A phenylalanine sits among the helices of this site on a tetratricopeptide repeat protein from Acaryochloridaceae, facing a nanobody's CDR3 loop. All structures and outcomes here are computed rather than measured, so every effect on binding is a prediction.

Target: MTEKAILDLLYQQGLELTQAGHYQEALERFRQLTSLNQDDSSGWNGQGTTLAALGNLEEALTAFDHVIRLSPTDRCAWNNRGCVLRGLKRYQEAIQSFDRAIELSPGYEAALENRQDVVDQMK

Starting nanobody: QVQLQESGGGLVQAGGSLRLSCAASGSRRSFNAMGWYRQAPGKQRELVAVINSGGTNYADSVKGRFTISRDNAKNTVYLQMDSLRPEDTAVYYCNAMTLSNGLSMYWGQGTQVTVSS

Predicted structure:
Amino acid sequence: MTEKAILDLLYQQGLELTQAGHYQEALERFRQLTSLNQDDSSGWNGQGTTLAALGNLEEALTAFDHVIRLSPTDRCAWNNRGCVLRGLKRYQEAIQSFDRAIELSPGYEAALENRQDVVDQMK
Amino acid sequence: QVQLQESGGGLVQAGGSLRLSCAASGSRRSFNAMGWYRQAPGKQRELVAVINSGGTNYADSVKGRFTISRDNAKNTVYLQMDSLRPEDTAVYYCNAMTLSNGLSMYWGQGTQVTVSS
């Protein structure tokens, strides 16, 4: 089995477990993926989303920062970072992340809505 | 805009029970998951329970004592809290998530739960 085939299998298993709500098991798959290839942004994104779902928001932030370091123009990663920062009540940093997602994609409805929700929460 | 409104918090003696409710309203009607988090003073927010179409997950500290359930018709999630302990004292926040267009997390304003010894 090729390394690419192993990485693809781990990623698909992680996605299926995430859809089933088995977040701890999904996290284990995504961690195995990034241990085999630390430059796999999909694996870091999977870690970030499952860590957020488990309530481990600080570690989720670290995972999404890995995605951004690997893919700084990934608008979804900036949106995801913003969502986690909001959950940590780090509202100004969340707005800065959503602004970068919107700058990369001005019609990005999720980032626009998420940004507005933070602004409303700060009032 | 999505709004989440918690209710059911209050003061209860150790060993008692409370039932929290959270109704979602606004432009988004469908969520991949709904759940409950809690935050005690000076502590980080932690997951309590989550529910989706694939099942439920609980923090180890509440397994066997708390039960999450969902009424999809009312877009409402519930947390039944039994055998409450003083360490369960926290603000409880309702959470809803979507994963279809990137991660989005929606939060309620919180409801205080206080468990006295």

Nanobody numbering is sequential. Every swap is made in the current lead, initially this starting nanobody.

What does p.Gly55Ile/p.Leu103Pro do? Gly55 in CDR2 grazes target Ala20, while Leu103 in CDR3 rests against target Phe64, Asn80 and Cys83, its backbone hydrogen-bonding to Asn79 and Asn80.

Result: The mutant ranks far lower, with no reliable pose. Proline may disrupt those backbone bonds, but either swap could be responsible.

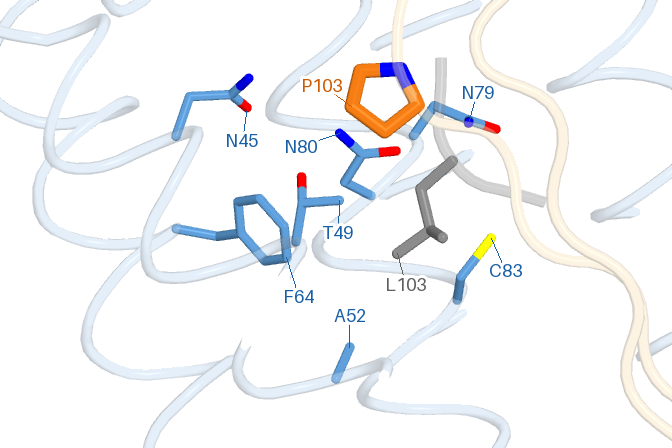
Swap p.Leu103Pro (old side chain gray, new orange) is shown with target residues in blue, including Phe64, Asn80 and Cys83. Each close-up shows one of several predicted models, with close polar atoms joined by dashes; the text counts only contacts that most of the models share.

How does p.Asn52Leu/p.Gly102Val fare? Asn52 in CDR2 brushes target Ala20, Gly21 and Tyr23; Gly102 in CDR3 skims target Asn79, Asn80 and Tyr108.

Result: The ranking hardly moves, and neither swap is kept. Leu52 meets target Tyr23 and Ala53, and Val102 meets target Cys76, without evident net benefit.

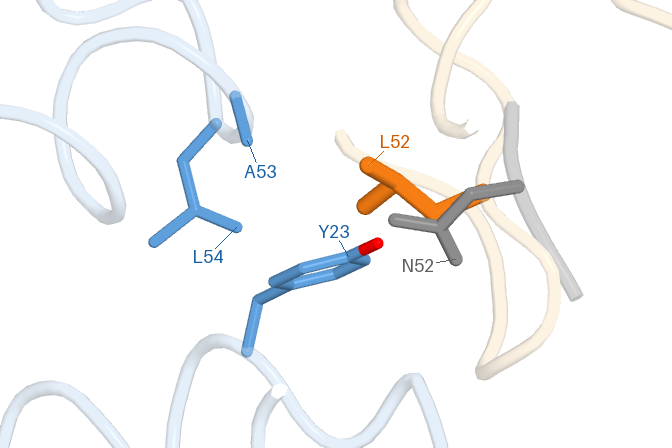
Swap p.Asn52Leu appears near target Tyr23 and Ala53, with the old binder overlaid on the new pose.

What about p.Asn101Leu, where the CDR3 asparagine lightly touches target Tyr108 and Ala110?

Result: The calculation disfavors it. Leu101 only grazes target Tyr108, suggesting that this spot suits a polar group better.

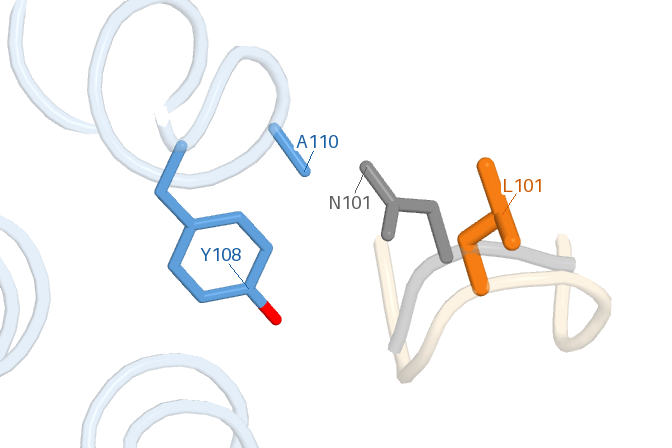
Target Tyr108 and Ala110 accompany p.Asn101Leu.

What follows from p.Asn52Thr, at the loose contact with target Ala20, Gly21 and Tyr23?

Result: It ranks higher and becomes the current lead. Thr52 hydrogen-bonds to the target Gln19 backbone, while binder Val50 and Asn57 settle against target Gly21. The short hydroxyl side chain may seat CDR2 more closely.

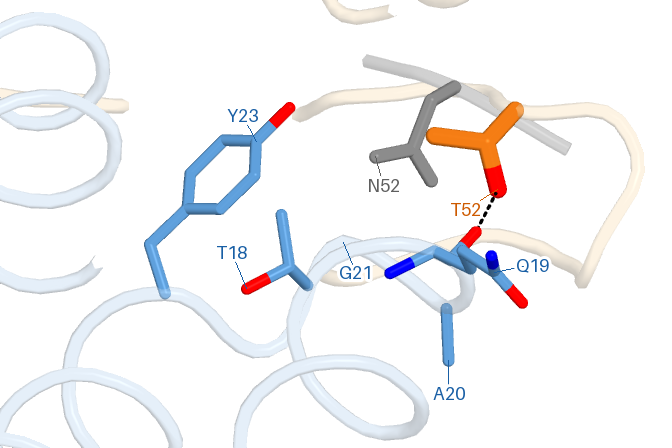
Swap p.Asn52Thr is drawn with target Gln19, Gly21 and Tyr23.

How does p.Val50Phe/p.Asn57Tyr compare? In CDR2, Val50 lies against target Gly21 and Tyr23, and Asn57 hydrogen-bonds to target His22 and the Gly21 backbone.

Result: It is strongly disfavored, and no dependable pose emerges. Two aromatic rings may overcrowd this target loop.

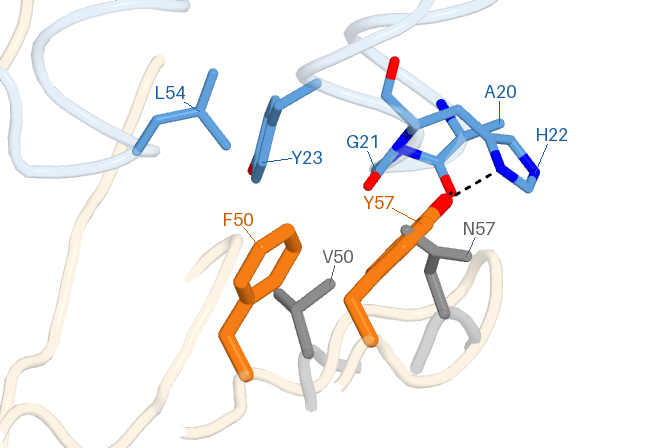
Swaps p.Val50Phe/p.Asn57Tyr appear with target Gly21, His22 and Tyr23.

What happens with p.Leu99Thr/p.Asn101Asp? Leu99 in CDR3 skims target Thr18, Tyr23 and Thr49; Asn101 hydrogen-bonds to target Arg75 and, through its backbone, Tyr108.

Result: Predicted binding is about the same, so the current lead stays. Asp101 forms a salt bridge with target Arg75, while Thr99 scarcely reaches target Thr49.

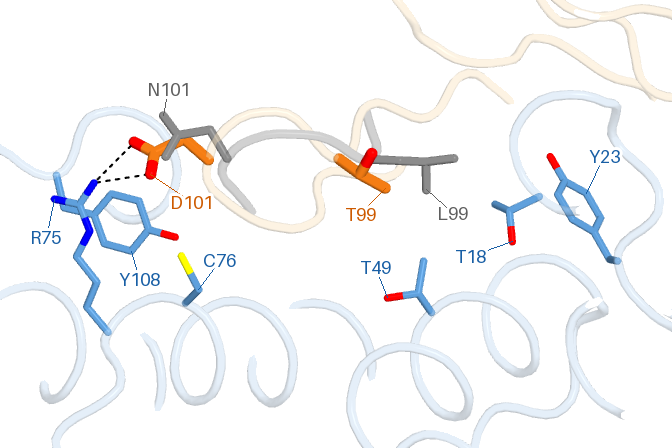
Target Thr49, Arg75 and Tyr108 are shown with p.Leu99Thr/p.Asn101Asp.

Where does p.Gly55Asp rank, replacing the glycine that grazes target Ala20?

Result: About level, and it is not kept. Asp55 hydrogen-bonds to target His22, but binder Thr52 loses its bond to target Gln19, perhaps an even trade.

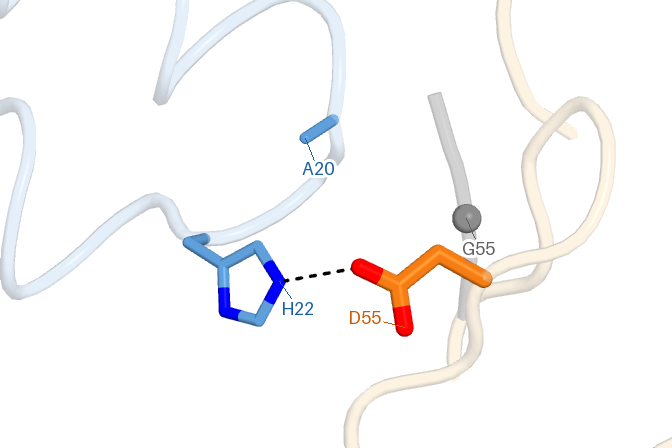
Swap p.Gly55Asp is pictured with target Ala20 and His22.

What does p.Thr52Asn/p.Leu99Arg do? Thr52 bonds to the target Gln19 backbone, and Leu99 lies loosely by target Thr18, Tyr23 and Thr49.

Result: The pair is predicted to impair binding severely and gives no trustworthy pose. Restoring Asn52 undoes an earlier gain, and arginine may fit poorly on that uncharged target patch.

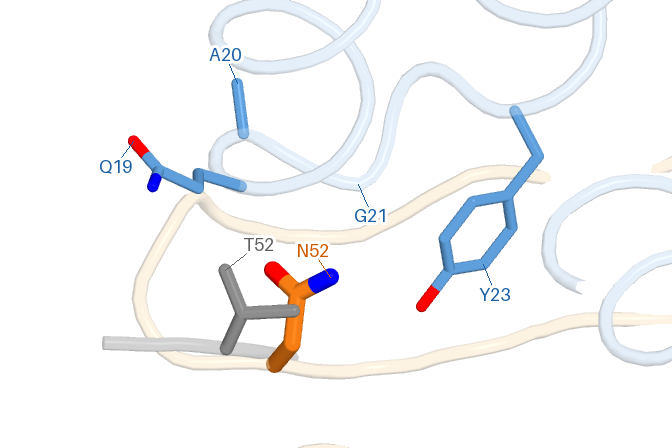
Swap p.Thr52Asn appears beside target Gln19, Gly21 and Tyr23.

How does p.Leu103Arg/p.Tyr106Asn fare? Leu103 nestles against target Phe64, Asn80 and Cys83, while Tyr106 in CDR3 hydrogen-bonds to target Asn114 and Asp117.

Result: It ranks far lower. Arg103 retains only a backbone bond to target Asn114, and Asn106 bonds to target Arg86 instead. Losing the leucine's nonpolar packing is a plausible cause, though not an isolated one.

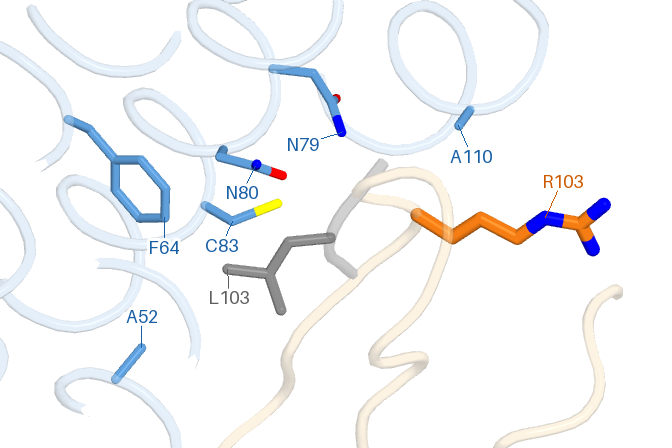
Target Phe64, Asn80 and Cys83 are drawn with p.Leu103Arg.

What of p.Asn101Asp alone, at the asparagine bonded to target Arg75 and Tyr108?

Result: The calculation is essentially indifferent, leaving the current lead in place. A salt bridge to target Arg75 replaces the hydrogen bond, possibly adding little to an existing polar pairing.

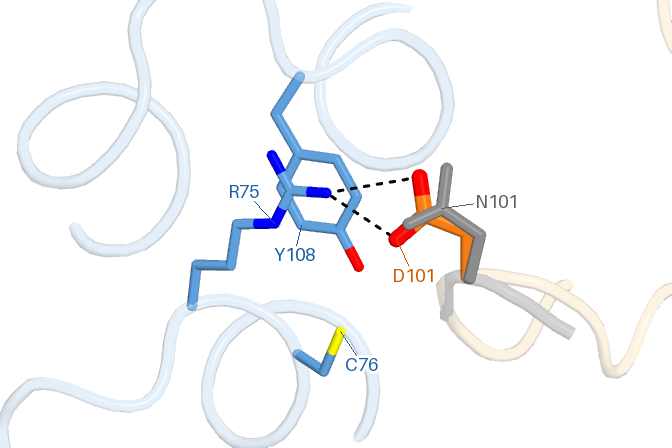
Swap p.Asn101Asp is shown with target Arg75, Cys76 and Tyr108.

How does p.Arg29Tyr/p.Asn57Pro compare? Arg29 in CDR1 forms a salt bridge with target Glu113, and Asn57 hydrogen-bonds to target Gly21 and His22.

Result: This mutant is disfavored. Tyr29 makes no lasting contact, and Pro57 touches target Gly21 and His22 without hydrogen bonds. Either polar loss could matter.

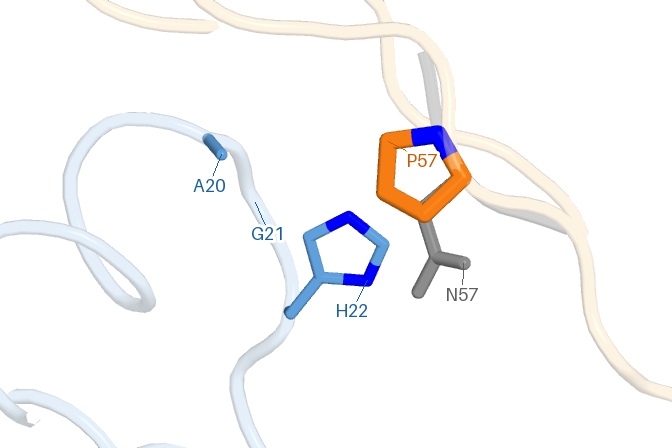
Target Ala20, Gly21 and His22 accompany p.Asn57Pro.

What happens with p.Leu99Ile/p.Ser104Arg? Leu99 brushes target Thr18, Tyr23 and Thr49; Ser104 in CDR3 hydrogen-bonds to target Asn114.

Result: The pair is predicted to improve binding, and both swaps carry forward. Ile99 packs against target Tyr23 and Thr49, while Arg104 lies on target Ala110 and forms a salt bridge with Glu113. The pose shifts, and framework Gln39 bonds to target Lys89. Closer packing and charge pairing may both contribute.

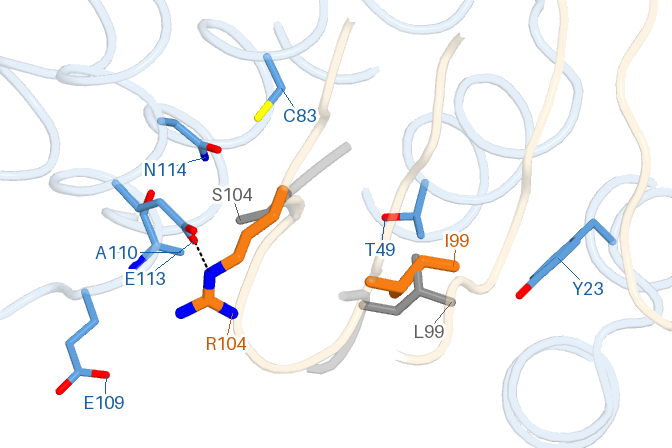
Swaps p.Leu99Ile/p.Ser104Arg appear with target Tyr23, Thr49, Ala110 and Glu113.

Where does p.Met97Leu/p.Asn101Asp rank? Met97 in CDR3 contacts target Ala52 and Ala53, and Asn101 now has just its backbone bond to target Tyr108.

Result: Higher, making it the current lead. Leu97 rests on target Ala53, and Asp101 adds the salt bridge to target Arg75. Aspartate, neutral in effect earlier, may help because asparagine no longer bonds to that arginine, but Leu97 could also explain the gain.

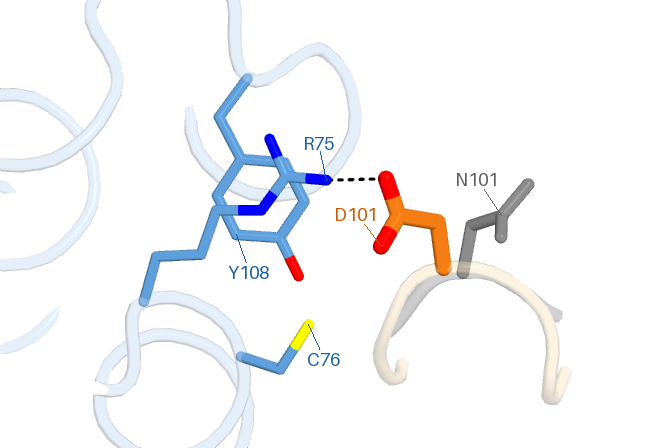
Target Arg75, Cys76 and Tyr108 are pictured with p.Asn101Asp.

What does p.Gly54Ser/p.Leu97Glu do? Gly54 in CDR2 bonds backbone to backbone with target Gly21, and Leu97 touches target Ala53.

Result: The calculation strongly disfavors it. In a shifted pose, Ser54 bonds to the target Gln19 backbone and Glu97 finds no stable partner. A carboxylate probably suits the nonpolar alanine poorly, although losing glycine may also cost.

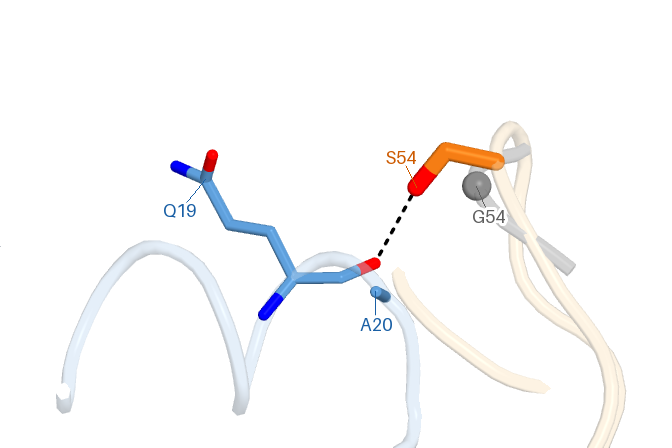
Swap p.Gly54Ser appears near target Gln19 and Ala20, with the old binder overlaid on the new pose.

What about p.Gly102Arg, where glycine skims target Cys76, Asn79, Asn80 and Tyr108?

Result: It is predicted to impair binding greatly. Arg102 reaches target Ala110, but binder Asp101 loses its links to target Arg75 and Tyr108. Since valine was tolerated in an earlier pair, arginine's length or charge may be what disturbs the loop.

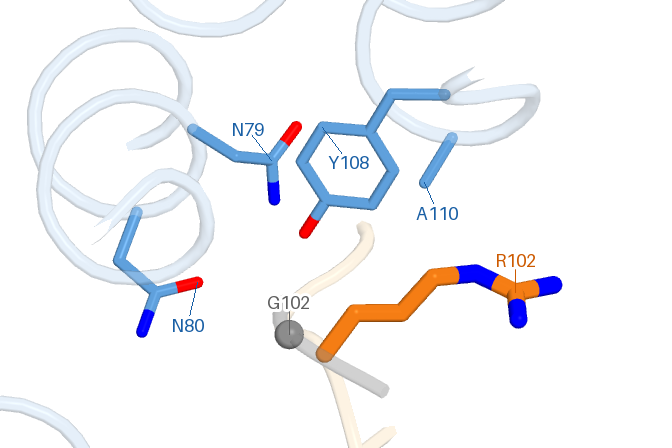
Swap p.Gly102Arg is drawn with target Asn79, Asn80, Tyr108 and Ala110.

How does p.Gly54Ile fare, at the backbone bond to target Gly21?

Result: It ranks lower. Ile54 presses against target Gly21 and His22, but binder Thr52 and Ser53 lose their bonds to the target backbone. Added bulk probably pries the loops apart.

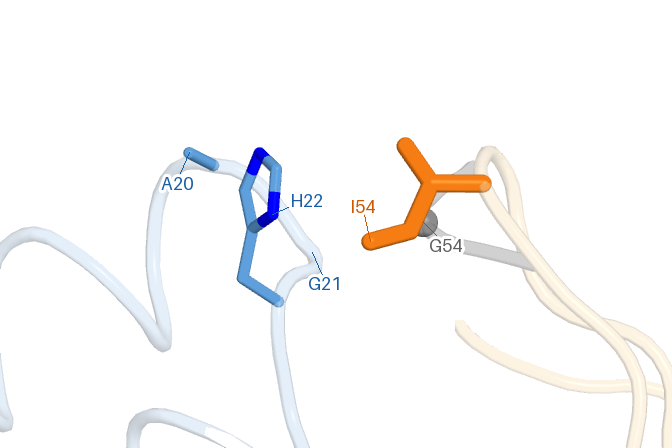
Target Ala20, Gly21 and His22 are shown with p.Gly54Ile.

What follows from p.Val50Ala/p.Ile99Val? Val50 now rests on target Leu54, and Ile99 on target Tyr23 and Thr49.

Result: The pair is disfavored. Ala50 only grazes target Ala53, and Val99 keeps target Thr49 but loses Tyr23. The smaller side chains likely leave gaps.

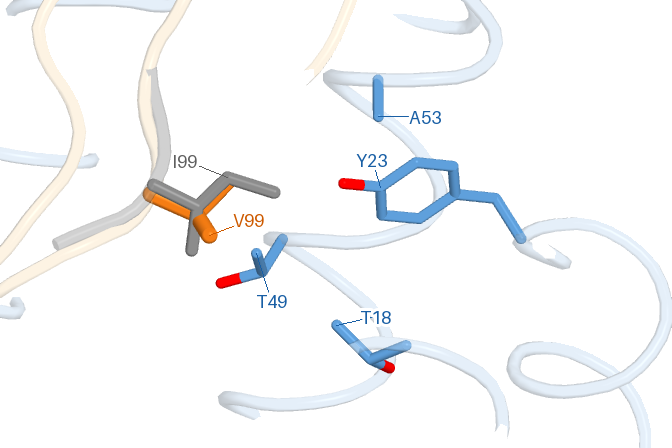
Swap p.Ile99Val appears with target Tyr23, Thr49 and Ala53.

The best design overall carries p.Asn52Thr/p.Met97Leu/p.Leu99Ile/p.Asn101Asp/p.Ser104Arg. It ranks far higher than the start and has a confidently predicted interface.

Final nanobody: QVQLQESGGGLVQAGGSLRLSCAASGSRRSFNAMGWYRQAPGKQRELVAVITSGGTNYADSVKGRFTISRDNAKNTVYLQMDSLRPEDTAVYYCNALTISDGLRMYWGQGTQVTVSS

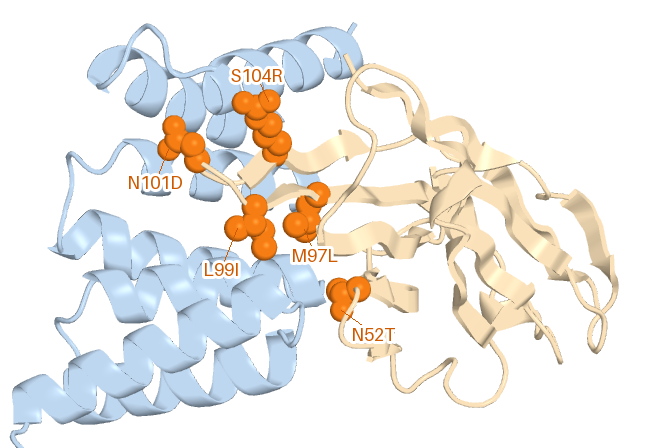
The final complex shows the target in pale blue and the binder in pale orange, with changed side chains as orange spheres.

Against this target, the predictions favor a nonpolar center in CDR3: Leu103 on target Phe64 and Cys83, Ile99 on target Tyr23 and Thr49, and Leu97 on target Ala53. Complementary charges flank it, with Asp101 facing target Arg75 and Arg104 facing target Glu113. The CDR3 gains come in pairs, so individual credit remains uncertain.

In CDR2, the predictions favor compact residues, Thr52 and Gly54, that hydrogen-bond to the target backbone at Gly21. Framework Tyr37 and Trp107 extend the modeled interface over target Leu57.

The calculations argue against bulk at binder position 54, leucine at 101 and arginine at 102. Less directly, paired swaps warn against charge at 97, 99 or 103, proline at 57 or 103, aromatic rings at 50 and 57, and trimming 50 and 99.